# Side-chain changes in a minibinder against glutathione S-transferase kappa 1

The site on Caenorhabditis elegans glutathione S-transferase kappa 1 posed a mixed chemical problem. Its helices and loops present methionines, prolines and other nonpolar residues among lysines and arginines, so a partner has to cover greasy surface without stranding charges away from water. The binder was a 77-residue minibinder.

Target sequence: MPKLPRIDFYFDVISPYSYIAFEVFQKLETQWKGVTIRYIPFFLGAVMKESGNRPPAMLPARSIMMMTDLKRTAKFWDIPLTPPPLFMEWIKKYRTTGAMKVLLVLQEQDKELMLRAAREMWVRLWSRSEKIFEDQDFVEVLKAVGVKNPEQIVEKSKDEKYIKILMENTNKGVDLMAYGAPWINVHTEDGSEHSFFGSDRFHLIADLLQQPQPLPDRLFGQKSKL

Starting binder sequence: MSEEKEKLHEEIIAILKEKFKGMTPDEKVFVFYRVAQIAYFDSPESEILKEIARSLGKLLSEEDLEEFYNGSSFFKP

All structures and binding outcomes here were predicted by computation, and none came from an assay. The starting design served as the current lead until bettered. It could not be placed reliably on the target, so its contacts were unknown.

Round 1. The binder received valine in place of Arg34, tryptophan in place of Gly71 and histidine in place of Pro77. Against the current lead, this variant lost on predicted affinity. It also lacked a reliable placement, so contacts could not explain the loss.

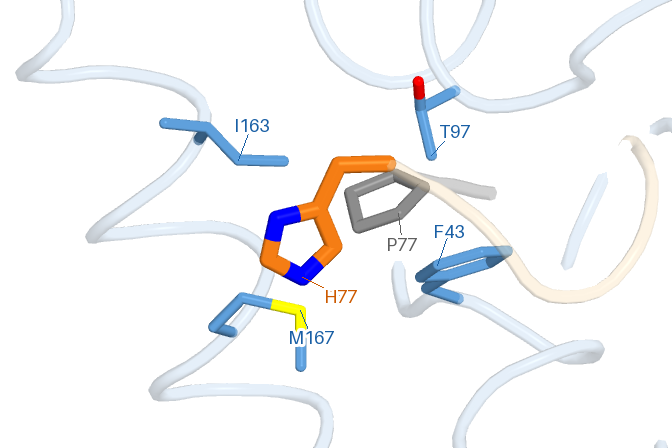
Histidine in place of binder Pro77, with the old side chain gray, the new one orange and target residues Phe43, Thr97, Ile163 and Met167 blue. These views use one predicted model apiece and draw its polar contacts as dashes; some don't hold up in repeat predictions, and the text doesn't count them.

Round 2. Leucine was put in place of Gln37, in the binder's second helix. The change did essentially nothing to predicted binding and was dropped. Leu37 rested on target Met88, a nonpolar pairing that was apparently insufficient alone.

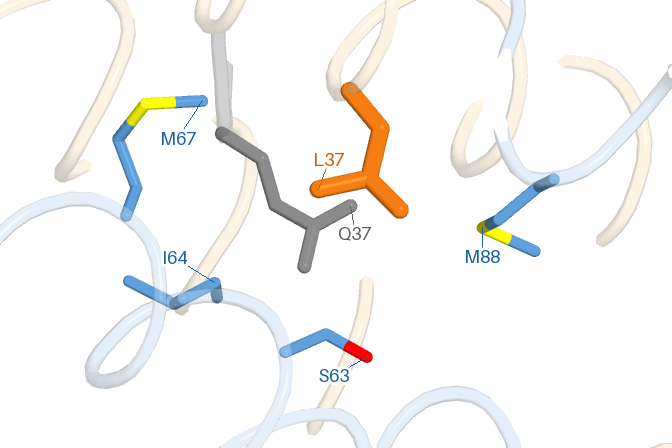
Leucine in place of binder Gln37, with target Ser63, Ile64, Met67 and Met88.

Round 3. The same helix received leucine in place of Ile38. Modelled binding held steady, and the lead stood. Leu38 lay against target Pro85, where the two isomers probably offered similar surface.

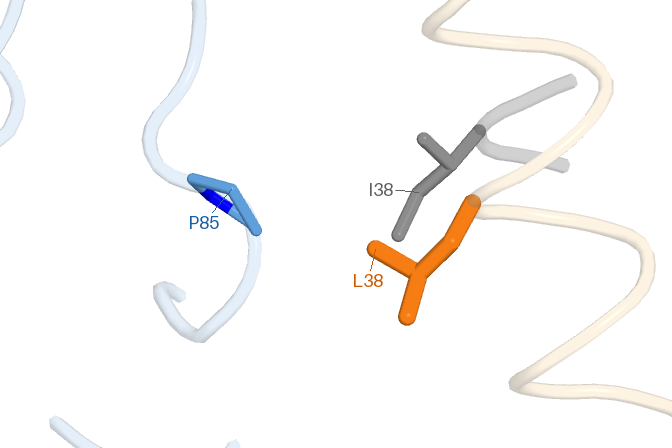
Leucine in place of binder Ile38, with target Pro85.

Round 4. The binder took tyrosine in place of Arg54 in helix 3 and leucine in place of Tyr69 in helix 4. Computed binding was on par with that of the current lead, and neither was kept. Tyr54 met target Ala61 and Ile64, and Leu69 met target Pro55 and Met58, with no evident net benefit.

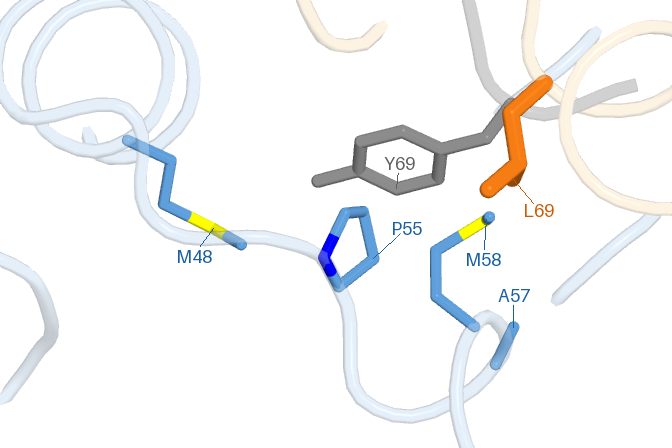
Leucine in place of binder Tyr69, with target Met48, Pro55, Ala57 and Met58.

Round 5. Tyrosine in place of binder Arg34 was combined with leucine in place of Gln37. The variant tied with the current lead on predicted affinity and was set aside. Its position on the target remained uncertain.

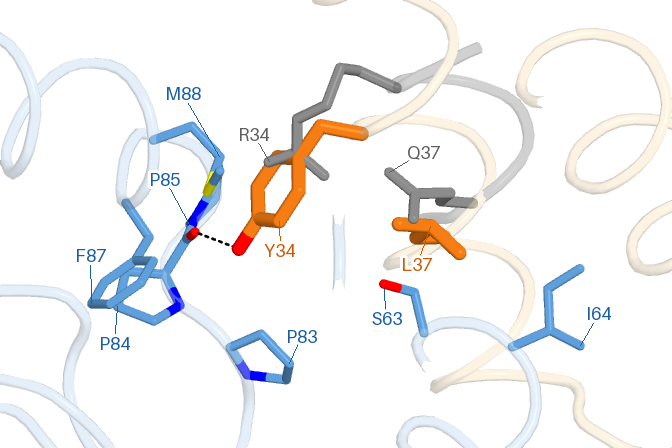
Tyrosine in place of binder Arg34 and leucine in place of Gln37, with target residues including Ile64, Pro85, Phe87 and Met88.

Round 6. The binder's C-terminal loop received glycine in place of Ser73 and glutamate in place of Lys76. The effect on expected binding was negligible, and the lead stood. Gly73 formed main-chain hydrogen bonds with target Ile91 and Lys92, and Glu76 lay against target Arg95, though without a salt bridge.

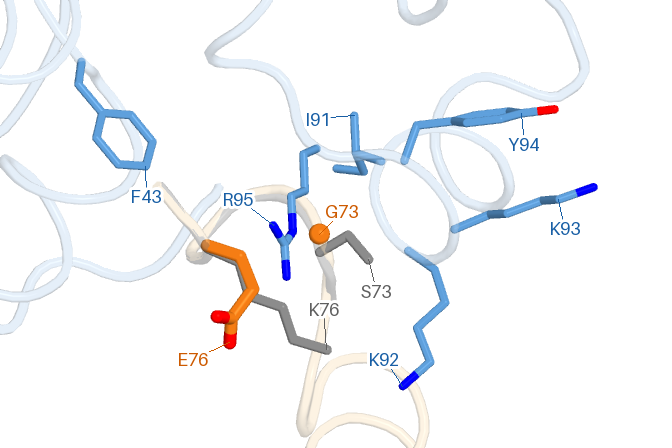
Glycine in place of binder Ser73 and glutamate in place of Lys76, with target Phe43 and Ile91 through Arg95.

Round 7. Tyrosine was introduced in place of both Arg34 and Ser73 of the binder. Predicted binding stayed level, and neither change was retained. No dependable arrangement emerged from which to read contacts.

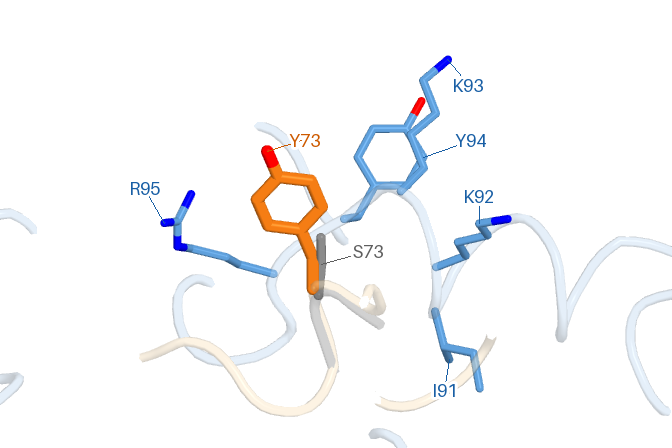
Tyrosine in place of binder Ser73, with target Ile91 through Arg95.

Round 8. Binder helix 2 took tyrosine in place of Ile38 and isoleucine in place of Phe41. Modelled binding was comparable to that of the current lead, which stood. The interface again went unresolved.

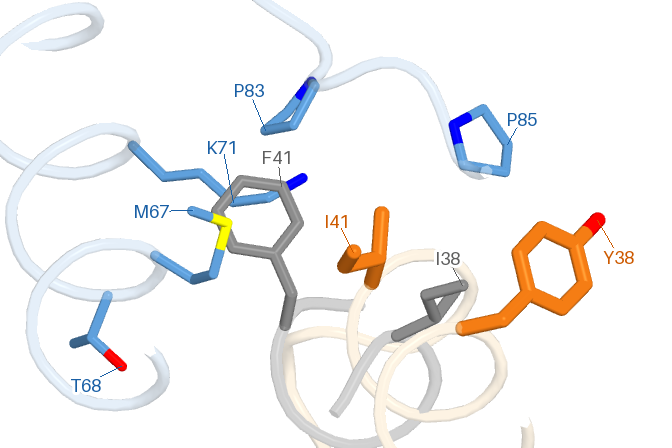
Isoleucine in place of binder Phe41 and tyrosine in place of Ile38, with target Met67, Thr68, Lys71, Pro83 and Pro85.

Round 9. Leucine in place of binder Gln37 was paired with phenylalanine in place of Tyr69. Against the current lead, the pair tied on computed affinity and was dropped. Leu37 contacted target Ser63, Ile64 and Met67, while Phe69 contacted target Pro55, Ala57, Met58 and Met88. These plausible contacts did not explain the absence of a gain.

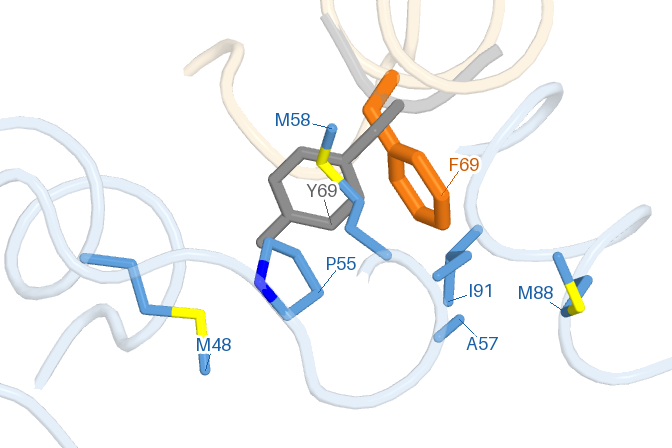
Phenylalanine in place of binder Tyr69, with target residues including Pro55, Ala57, Met58 and Met88.

Round 10. The binder received valine in place of Phe41, methionine in place of Ala53 and tyrosine in place of Ser73. Together they reduced predicted binding and were discarded. No trustworthy placement resulted, and no single change could be blamed.

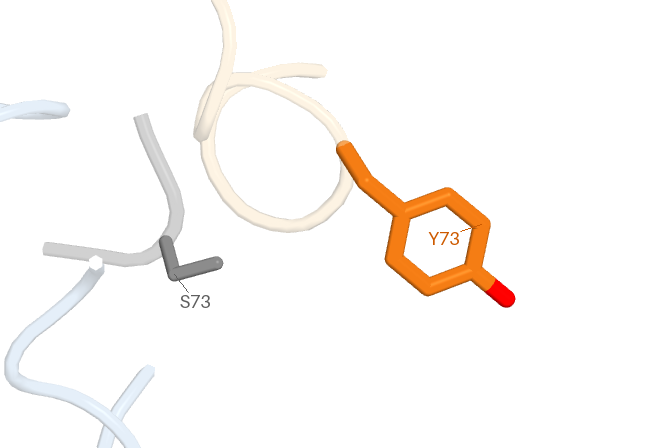
Tyrosine in place of binder Ser73, with the old binder overlaid on the new pose and no target residue near enough to draw.

Round 11. Leucine in place of binder Gln37 was joined by alanine in place of Ser73. Predicted binding tightened, and this variant became the current lead. Leu37 only grazed target Ile64 and Met88. Ala73 made a main-chain hydrogen bond with target Lys92 and nestled against Lys93, Tyr94 and Arg95. Because Leu37 alone had tied, alanine probably made the difference, at least in its company. A methyl group may suit this loop better than serine's hydroxyl, flexible glycine or bulky tyrosine, although the last two were tried alongside different changes.

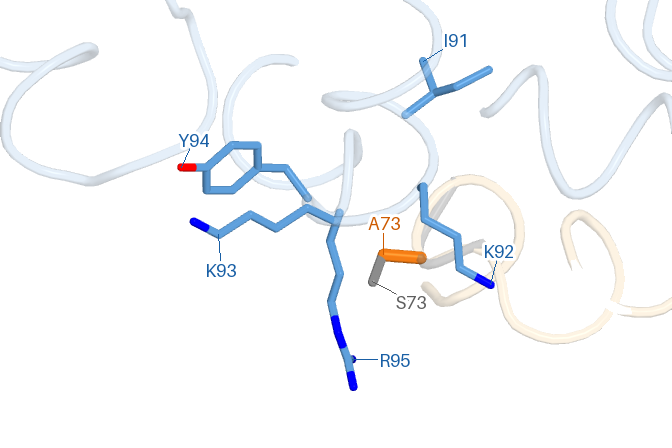
Alanine in place of binder Ser73, with target Ile91 through Arg95.

Round 12. Alanine was put in place of binder Ser72, a loop residue that touched target Lys92. Computed binding was slightly stronger than that of the current lead, and the change was carried forward. Ala72 touched the same lysine, so the small gain may have reflected a better match to its hydrocarbon stem or a loop shape preference.

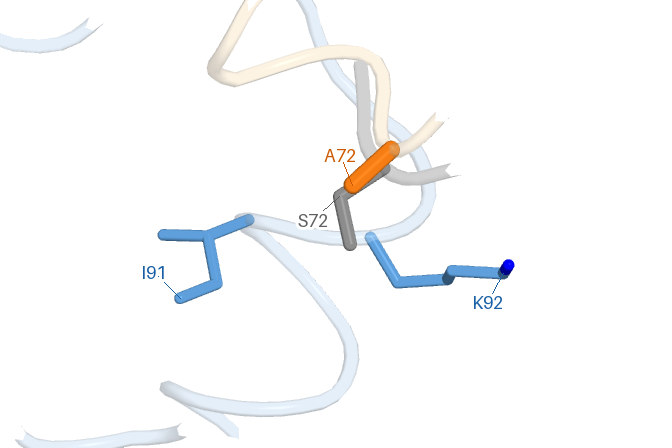
Alanine in place of binder Ser72, with target Ile91 and Lys92.

Round 13. The binder took glutamate in place of Ile38 and tyrosine in place of Phe74. Ile38 had rested on target Pro85 and Leu86. Phe74 had sat among target Ile14, Leu44, Gly45, Met48, Ile91 and Thr96, with a main-chain hydrogen bond to Ile91. Against the current lead, the variant lost heavily on predicted affinity and was rejected. The binder could no longer be placed with confidence. Both changes brought polar groups to largely nonpolar surroundings, where shedding water is costly, and either or both could have been responsible.

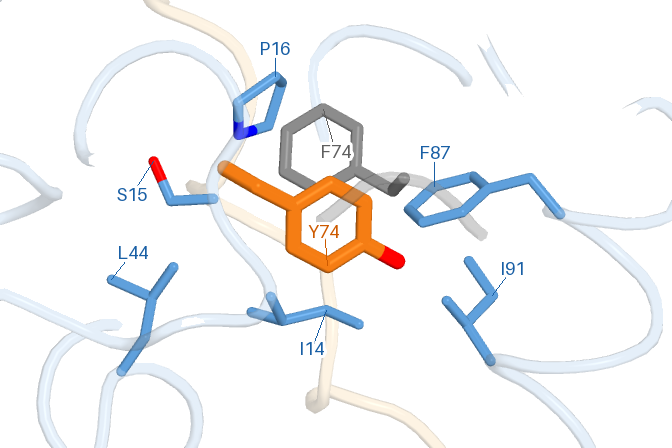
Tyrosine in place of binder Phe74, with the old binder overlaid on the new pose, beside target Ile14, Ser15, Pro16, Leu44, Phe87 and Ile91.

Round 14. Glutamine was put in place of binder Glu10, which had no persistent target contact, and phenylalanine in place of Asn70, whose backbone hydrogen-bonded to target Lys92. This did essentially nothing to modelled binding, and the lead stood. Gln10 remained uninvolved, and Phe70 merely brushed Lys92. Binder Phe41 gained contact with target Met88 as Tyr33 lost it, and binder Glu62 and Glu66 lost their salt bridges to target Arg54. Those bridges may have contributed little, or their loss may have been offset.

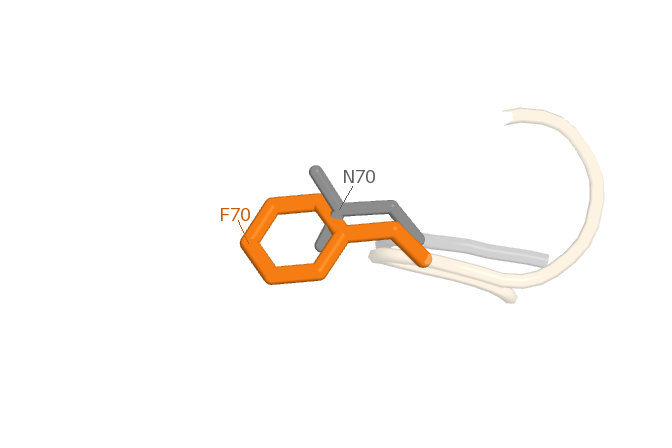
Phenylalanine in place of binder Asn70, with no target residue near enough to draw.

Round 15. The binder received serine in place of Leu37 and tryptophan in place of both Gly57 and Tyr69. Leu37 had skimmed target Ser63, Ile64 and Met88, and Gly57 had scarcely reached target Pro60. Tyr69 had contacted target Ala57, Met58 and Met88 and hydrogen-bonded to the Ala57 backbone. Predicted binding became far tighter, and all three changes were kept. Ser37 now met target Met67, Trp57 lay on target Pro60, and Trp69 spanned target Pro55, Met58, Met88 and Ile91. Elsewhere, binder Asp26 gained a salt bridge to target Lys92, and binder Val29 and Phe30 reached target Met88 and Glu89, respectively. Binder Tyr33 left target Pro60, and binder Ile38 left target Pro85 and Leu86. Broad indole rings plausibly covered the proline and methionine surfaces more fully while helix 2 resettled, but no change was tested separately.

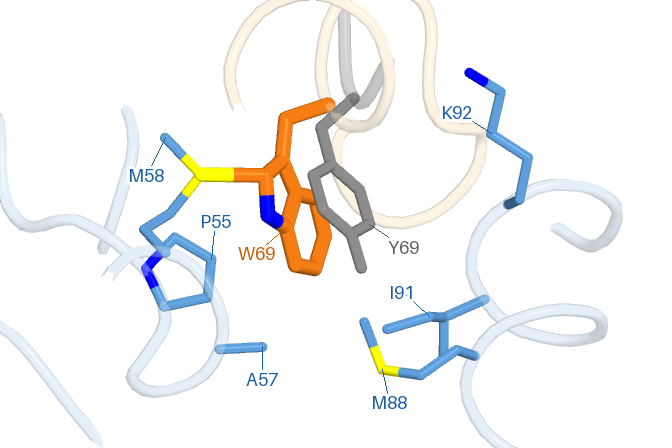
Tryptophan in place of binder Tyr69, with target Pro55, Ala57, Met58, Met88, Ile91 and Lys92.

The round 15 variant was the best overall, with a confidently modelled interface and far better predicted binding than the start. It differed from the start by Ser37, Trp57, Trp69, Ala72 and Ala73.

Final binder sequence: MSEEKEKLHEEIIAILKEKFKGMTPDEKVFVFYRVASIAYFDSPESEILKEIARSLWKLLSEEDLEEFWNGAAFFKP

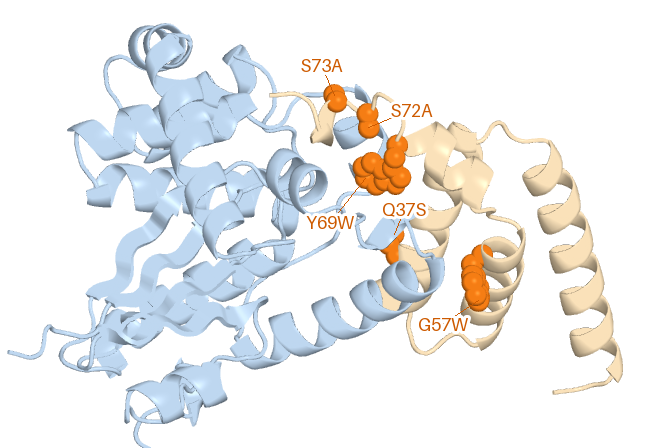
The final complex, with the target pale blue, the binder pale orange and side chains that differ from the start as orange spheres.

Overall, the predictions favored a binder with aromatic side chains on the target's nonpolar patches: Phe74 among target Ile14, Leu44, Met48 and Ile91, Trp69 across target Pro55, Met58 and Met88, and Trp57 on target Pro60. Binder Tyr33 and Phe41 covered the surface around target Met67. At binder positions 72 and 73 the predictions favored small alanines, where the main chain of residues 73 and 74 paired with target Lys92 and Ile91. Position 37 did not need a large nonpolar group. Complementary charges completed the modelled interface, with binder Asp26 on target Lys92, Arg34 on target Glu89, and Glu62 and Glu66 on target Arg54, though their individual worth was not established. The predictions gave no support to tyrosine at position 73, and they strongly disfavored combining a charge at position 38 with a ring hydroxyl at position 74.